An exposed β-strand edge beside a helix poses a double chemical problem: its backbone polar groups need partners when water is displaced, while the neighbouring nonpolar surface calls for a close steric fit. A nanobody was designed against such a site on an acyl-CoA thioesterase from the Bacteroidota/Chlorobiota group. All structures and effects on binding were computed, and none was tested experimentally.

Target sequence: MLKHVSKVRVRYADTDQMKVVYHGRYFEYFEQARGDMLRGLGLPYAEIERQGVLIVVIEAFAKYKKSLTYDDLLEIETTVREAPVAKIRIEYRVFREGDPDPFVEGYTVHSFLNAATGRPTRAPAQLIQLIEEALNVPGQRRA

Starting nanobody, numbered sequentially along the chain: QVQLQESGGGLVQPGGSLRLSCAASGTGGMGDTMGWYRQAPGKERELVASITNALILIYAESVEGRFTISRDNVKNTLYLQMNSLKPEDTAMYYCRDENRESWGQGTQVTVSS

In silico complex, binder last:
Amino acid sequence: MLKHVSKVRVRYADTDQMKVVYHGRYFEYFEQARGDMLRGLGLPYAEIERQGVLIVVIEAFAKYKKSLTYDDLLEIETTVREAPVAKIRIEYRVFREGDPDPFVEGYTVHSFLNAATGRPTRAPAQLIQLIEEALNVPGQRRA
Amino acid sequence: QVQLQESGGGLVQPGGSLRLSCAASGTGGMGDTMGWYRQAPGKERELVASITNALILIYAESVEGRFTISRDNVKNTLYLQMNSLKPEDTAMYYCRDENRESWGQGTQVTVSS
């Protein structure tokens, strides 16, 4: 499987009246983490959009196991298990730095739209190639 | 070119832990993509884990959740933290610089009761 790790510092504004991270905030952390992953693969969202493809969230899920709070340093692990065809599933695990157990787990499912027509389309060929190359022997990867 | 030297292998009981290190020396330090491979007796060499500078990580299914790859570009060192070791993890472990296609000499990991 393909993974990426993003780091995020919990801000005071991320917390709610219970002094923990508001549950809805985790979907924003997921968005940042998958954006960082795509950037790490060499194909950021902006470049995919420039190529005429939109990525749309069609499912989002989070399971809250333990609470996080102001000033925690988060490590957000994204996982992709297979290259996309019409959809991509991305899994997330949120850790507090130094703690081996996840605090939040979840996933998102995305579809691809042609930006000009708004119709469903396949994943960009470059995205498929980058993910397939990353899932294979690392020496096959292109710069 | 780069020279790679693994260390940290040894004999450990099932359920134990080891931390492998791979020191890179030579021009330019470590490549963008670094990997750990292993070869058990009578088997082909297989990828265990790899890591890029952009923190794209690959793990074999057999080691997910038990092994953690990391890199320190200041020290030019690649790491493999191996937890919950099993007898099937017994192998020679090799560091590879994927960009230069360079291998280390290997370090033996033996997991036995």

Initially, the binder's CDR2 residues L57 and Y59 paired through their backbones with target K3 and M1. Binder I56 lay against target H4, G40 and L41, and framework E64 formed salt bridges with target K3 and R81. Substitutions were made in the binder, and each mutant was compared with the current lead.

## Mutant 1: I56Y and I58V

Predicted affinity was far lower with I56Y and I58V. The isoleucines had covered the target's strand–helix junction and its L2 and A134, respectively. No reliable pose emerged, and neither substitution could be blamed individually.

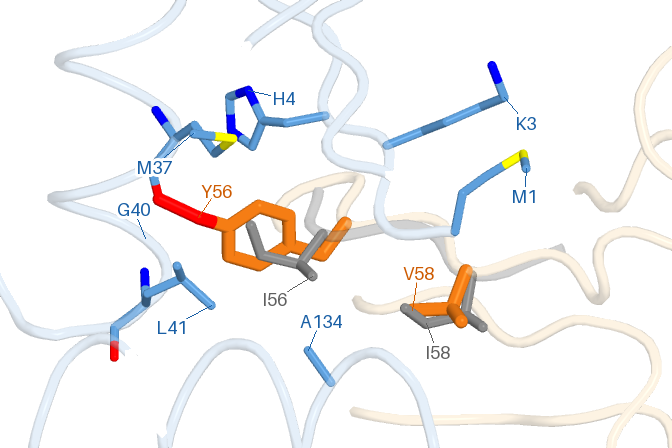
I56Y and I58V near target H4, G40, L41 and A134, with old side chains gray, new ones orange and target residues blue. Only one of the repeated predictions is pictured each time, with dashes for its possible hydrogen bonds; the discussion ignores those that don't recur across predictions.

## Mutant 2: A54R and I58V

Together, A54R and I58V were expected to help, and this mutant became the current lead. R54 retained alanine's backbone hydrogen bond to target H4 and contact with G40. The shorter V58 kept target A134 but lost L2, while framework L47 gained target V137. The benefit could not be apportioned.

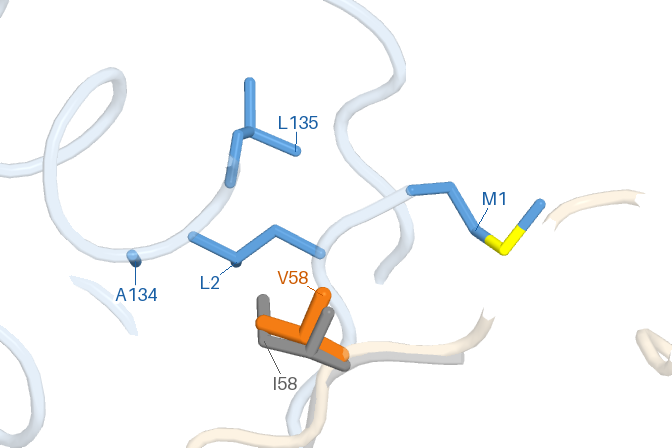
I58V beside target L2 and A134.

## Mutant 3: I56Y

I56Y alone had a strongly negative predicted effect. Isoleucine had nestled among target L2, H4, G40 and L41, whereas tyrosine gave no dependable pose. Its ring and hydroxyl were probably too bulky and polar for this niche.

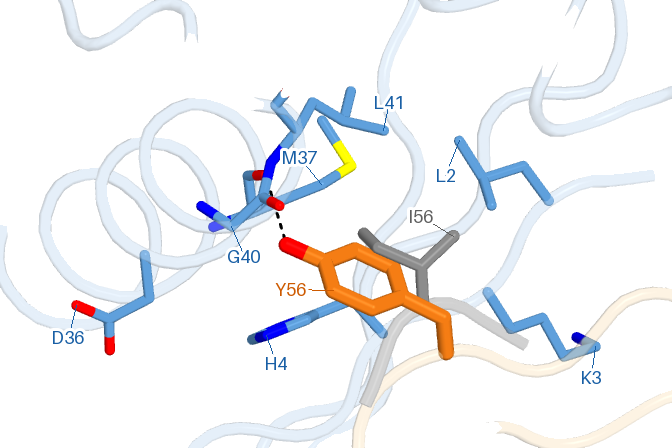
I56Y among target L2, H4, G40 and L41.

## Mutant 4: L57I and V58L

L57I with V58L was expected to hurt greatly. L57 had paired with target K3, and V58 had touched target A134, but the mutant could not be placed with confidence. Altered branching at either position might have disturbed the fit.

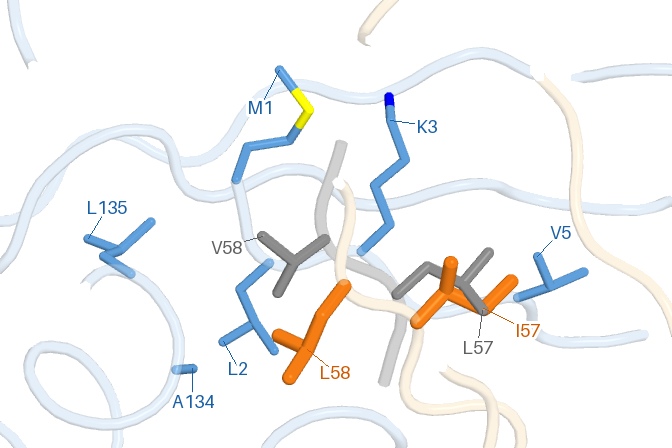
L57I and V58L near target K3 and A134.

## Mutant 5: I56K

With I56K, predicted affinity was much lower. No convincing pose was found, plausibly because a charge next to target L2 and L41 would lose hydration without compensation.

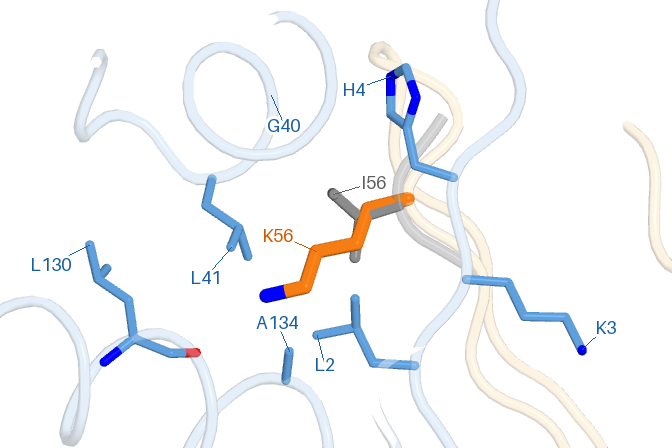
I56K, laid onto the earlier design's pose, near target L2, H4, G40 and L41.

## Mutant 6: R54N and L55Q

The predicted effect of R54N with L55Q was negative. R54 had engaged target H4 and G40, while L55 only grazed target K3, H4 and V5. The two amides left the pose uncertain and the cause unresolved.

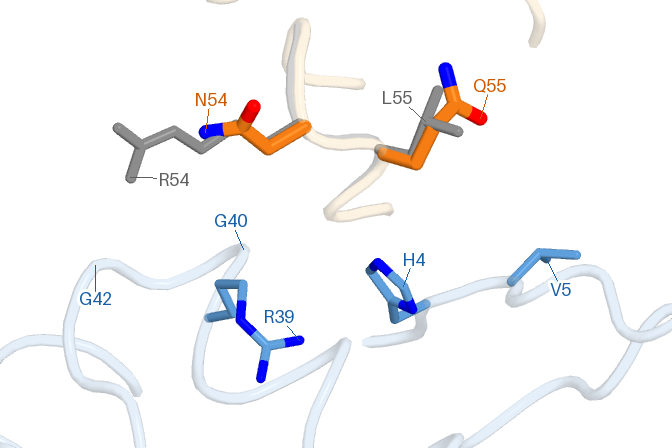
R54N and L55Q near target H4, V5 and G40.

## Mutant 7: S50N and Y59T

Combining S50N and Y59T gave far lower predicted affinity. S50 had scarcely reached target V137, whereas Y59 had bonded to target M1 and rested against K3. Losing the ring was a plausible cause, but was not isolated, and the pose was unreliable.

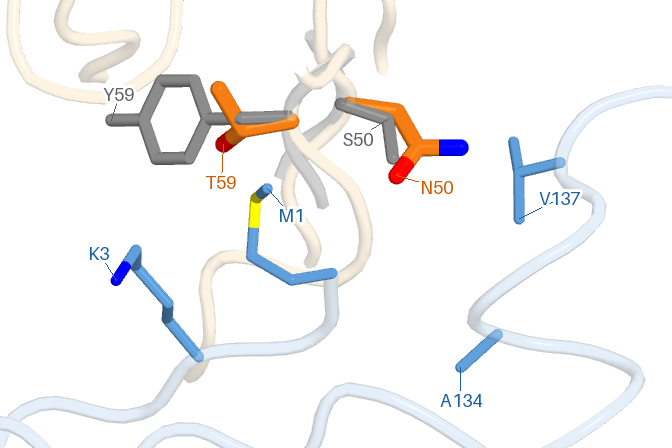
Y59T and S50N, laid onto the earlier design's pose, near target M1, K3 and V137.

## Mutant 8: S50I

S50I was expected to hurt. A marginal contact with target V137 gave way to an equally marginal one with R141, so the added hydrocarbon apparently found little to pack against.

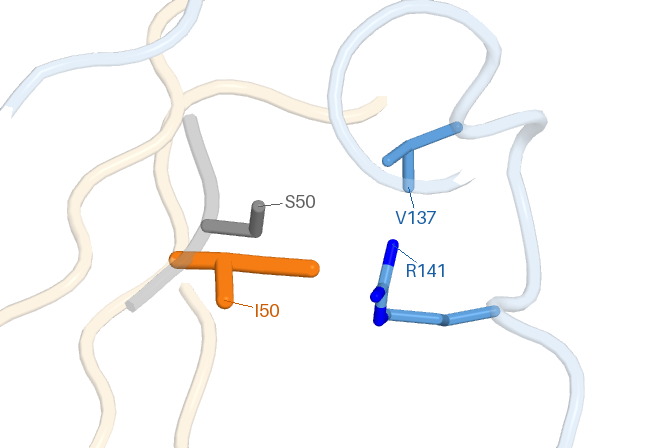
S50I near target V137 and R141.

## Mutant 9: I56L

Predicted affinity was lower for I56L. Leucine still met target L2, H4, G40 and L41, and binder R54 gained a hydrogen bond to the backbone of target R39. These contacts did not explain the decline, though isoleucine's shape may have fitted better.

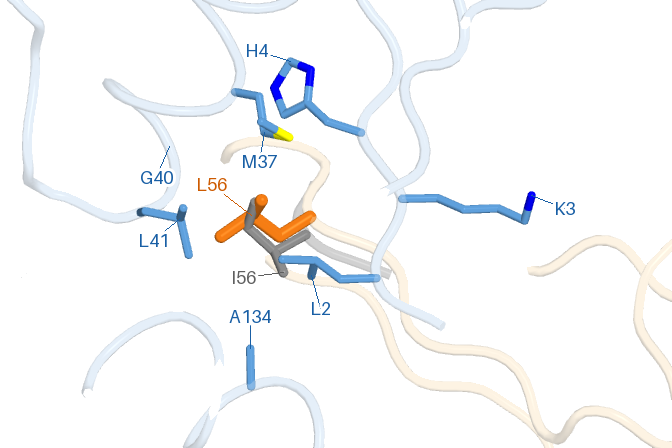
I56L among target L2, H4, G40 and L41.

## Mutant 10: L55G

L55G had a positive predicted effect and was carried into the current lead. Both residues merely brushed target K3, H4 and V5, so contacts offered no explanation. Glycine may have allowed a turn geometry that strains other residues.

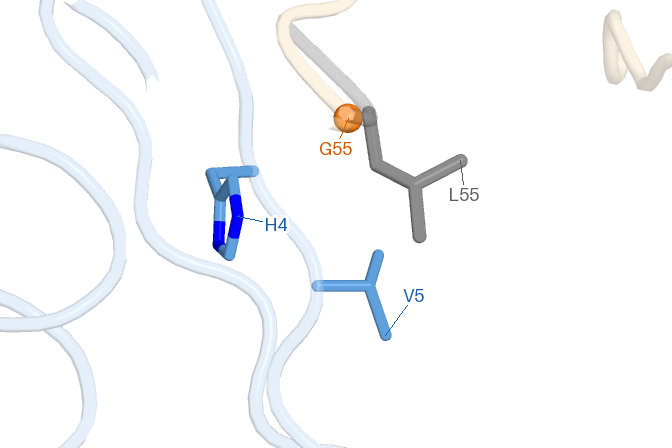
L55G beside target H4 and V5.

## Mutant 11: G55N

G55N had a negative predicted effect. Contact with target K3, H4 and V5 remained faint. Although asparagine often suits turns, it may not have matched glycine's backbone freedom.

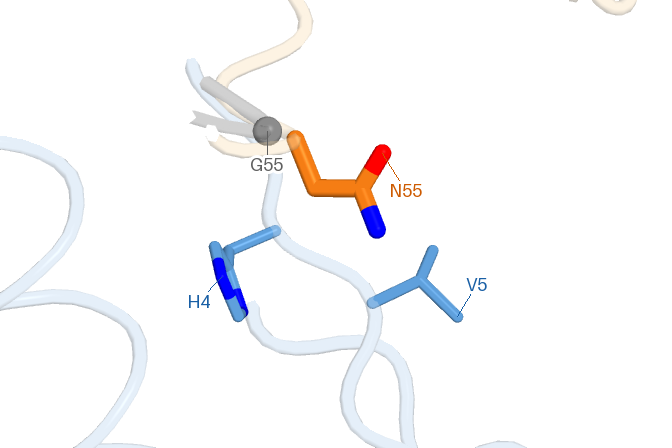
G55N beside target H4 and V5.

## Mutant 12: L57M

Predicted affinity was higher with L57M, which joined the current lead. Methionine preserved the backbone pairing and packing with target K3 and also reached H4. Its flexible, unbranched chain presumably lay more easily along the strand.

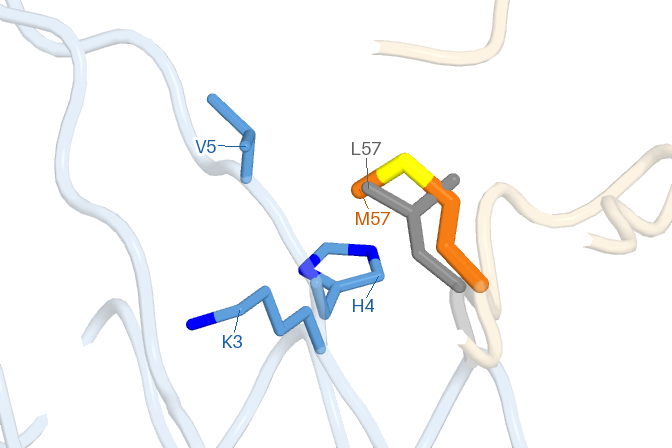
L57M beside target K3, H4 and V5.

## Mutant 13: I56F and E98G

I56F with E98G was expected to hurt severely. F56 kept isoleucine's partners and added target M37, while binder S50 and V58 gained target V137. However, binder R54 lost target G40 and the R39 backbone bond it had by then acquired, and M57 lost target H4. The ring may have displaced its neighbours. Position 98, in CDR3, made no stable contact before or after, but an indirect effect remained possible.

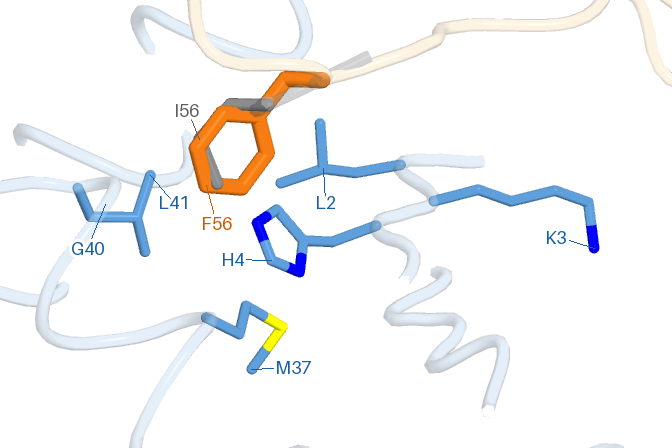
I56F among target L2, H4, M37, G40 and L41.

## Mutant 14: Y59W

The predicted effect of Y59W was strongly negative. Tryptophan retained the backbone bond to target M1 and contact with K3, and added packing against M1. The pose shifted, however, bringing framework Y37 onto target P138, which suggested that the larger ring did not fit the original arrangement.

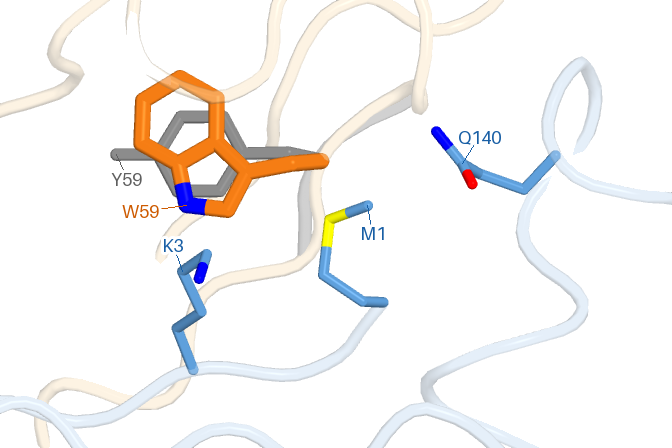
Y59W near target M1, K3 and Q140.

## Mutant 15: M57T

M57T gave lower predicted affinity. Threonine maintained the strand pairing and added a hydrogen bond to the backbone of target K3, but lost packing against K3 and H4. The polar gain evidently did not repay that loss.

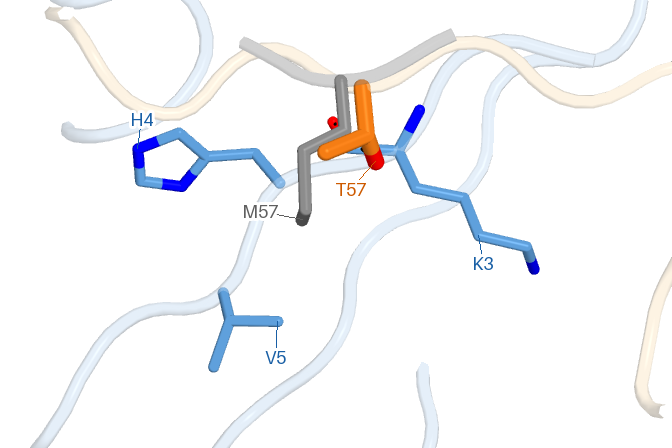
M57T beside target K3, H4 and V5.

## Mutant 16: G55L and I56F

G55L together with I56F was expected to hurt. L55, like glycine, only skimmed the target strand, and F56 again reached target M37. Binder S50 and V58 gained target V137, and binder R96 gained target G139, but R54 lost its bond to target R39 and V58 lost target A134. Either substitution could have contributed, since leucine had already fared worse than glycine.

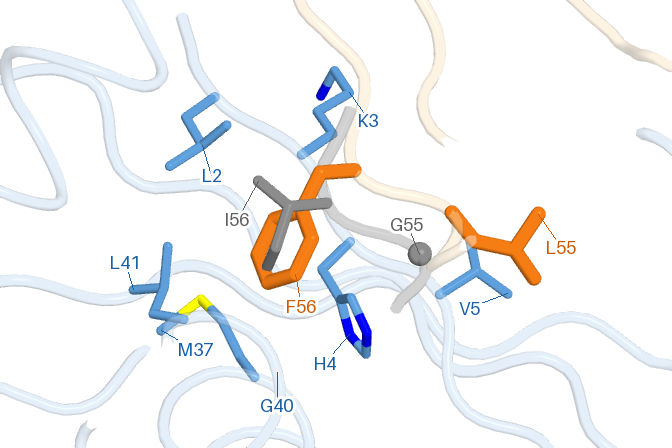
I56F and G55L near target H4, V5, M37 and L41.

## Mutant 17: R54Q and I56L

For R54Q with I56L, predicted affinity was lower. Q54 still touched target G40 but bonded to target H4 through its backbone in place of arginine's bond to R39. L56 kept isoleucine's partners. Since I56L alone had been unfavourable, glutamine's role remained unclear.

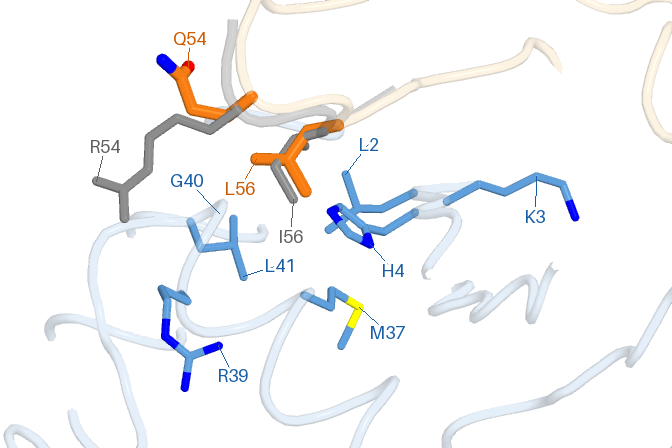
I56L and R54Q near target H4, R39, G40 and L41.

## The resulting design and the demands of the site

The best design, mutant 12, carried A54R, L55G, L57M and I58V. Its interface was modelled with confidence, and its predicted affinity was far higher than at the start.

Final nanobody: QVQLQESGGGLVQPGGSLRLSCAASGTGGMGDTMGWYRQAPGKERELVASITNRGIMVYAESVEGRFTISRDNVKNTLYLQMNSLKPEDTAMYYCRDENRESWGQGTQVTVSS

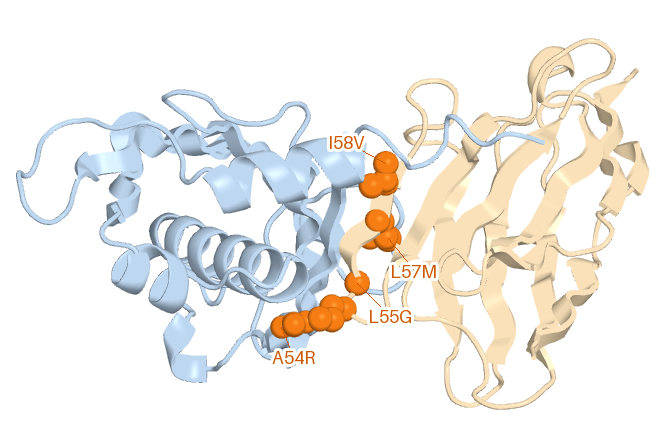
The whole final complex, with the target pale blue, the binder pale orange and side chains that differ from the start as orange spheres.

The predictions favoured a CDR2 paired with the backbone of target M1 and K3, with isoleucine at binder position 56 between target L2, H4, G40 and L41. They preferred glycine at binder position 55, methionine at 57 to cover target K3 and H4, and tyrosine at 59. Binder R54, at target R39 and G40, and V58, at target A134, were favoured as a pair. Framework E64 supplied salt bridges to target K3 and R81, although it was never varied.

The predictions argued against aromatic, charged or differently branched residues at binder position 56, threonine at 57, tryptophan at 59 and isoleucine at 50. Extra contacts often accompanied lower predicted affinity, suggesting that this site rewarded side chains that fitted without disturbing the surrounding interface.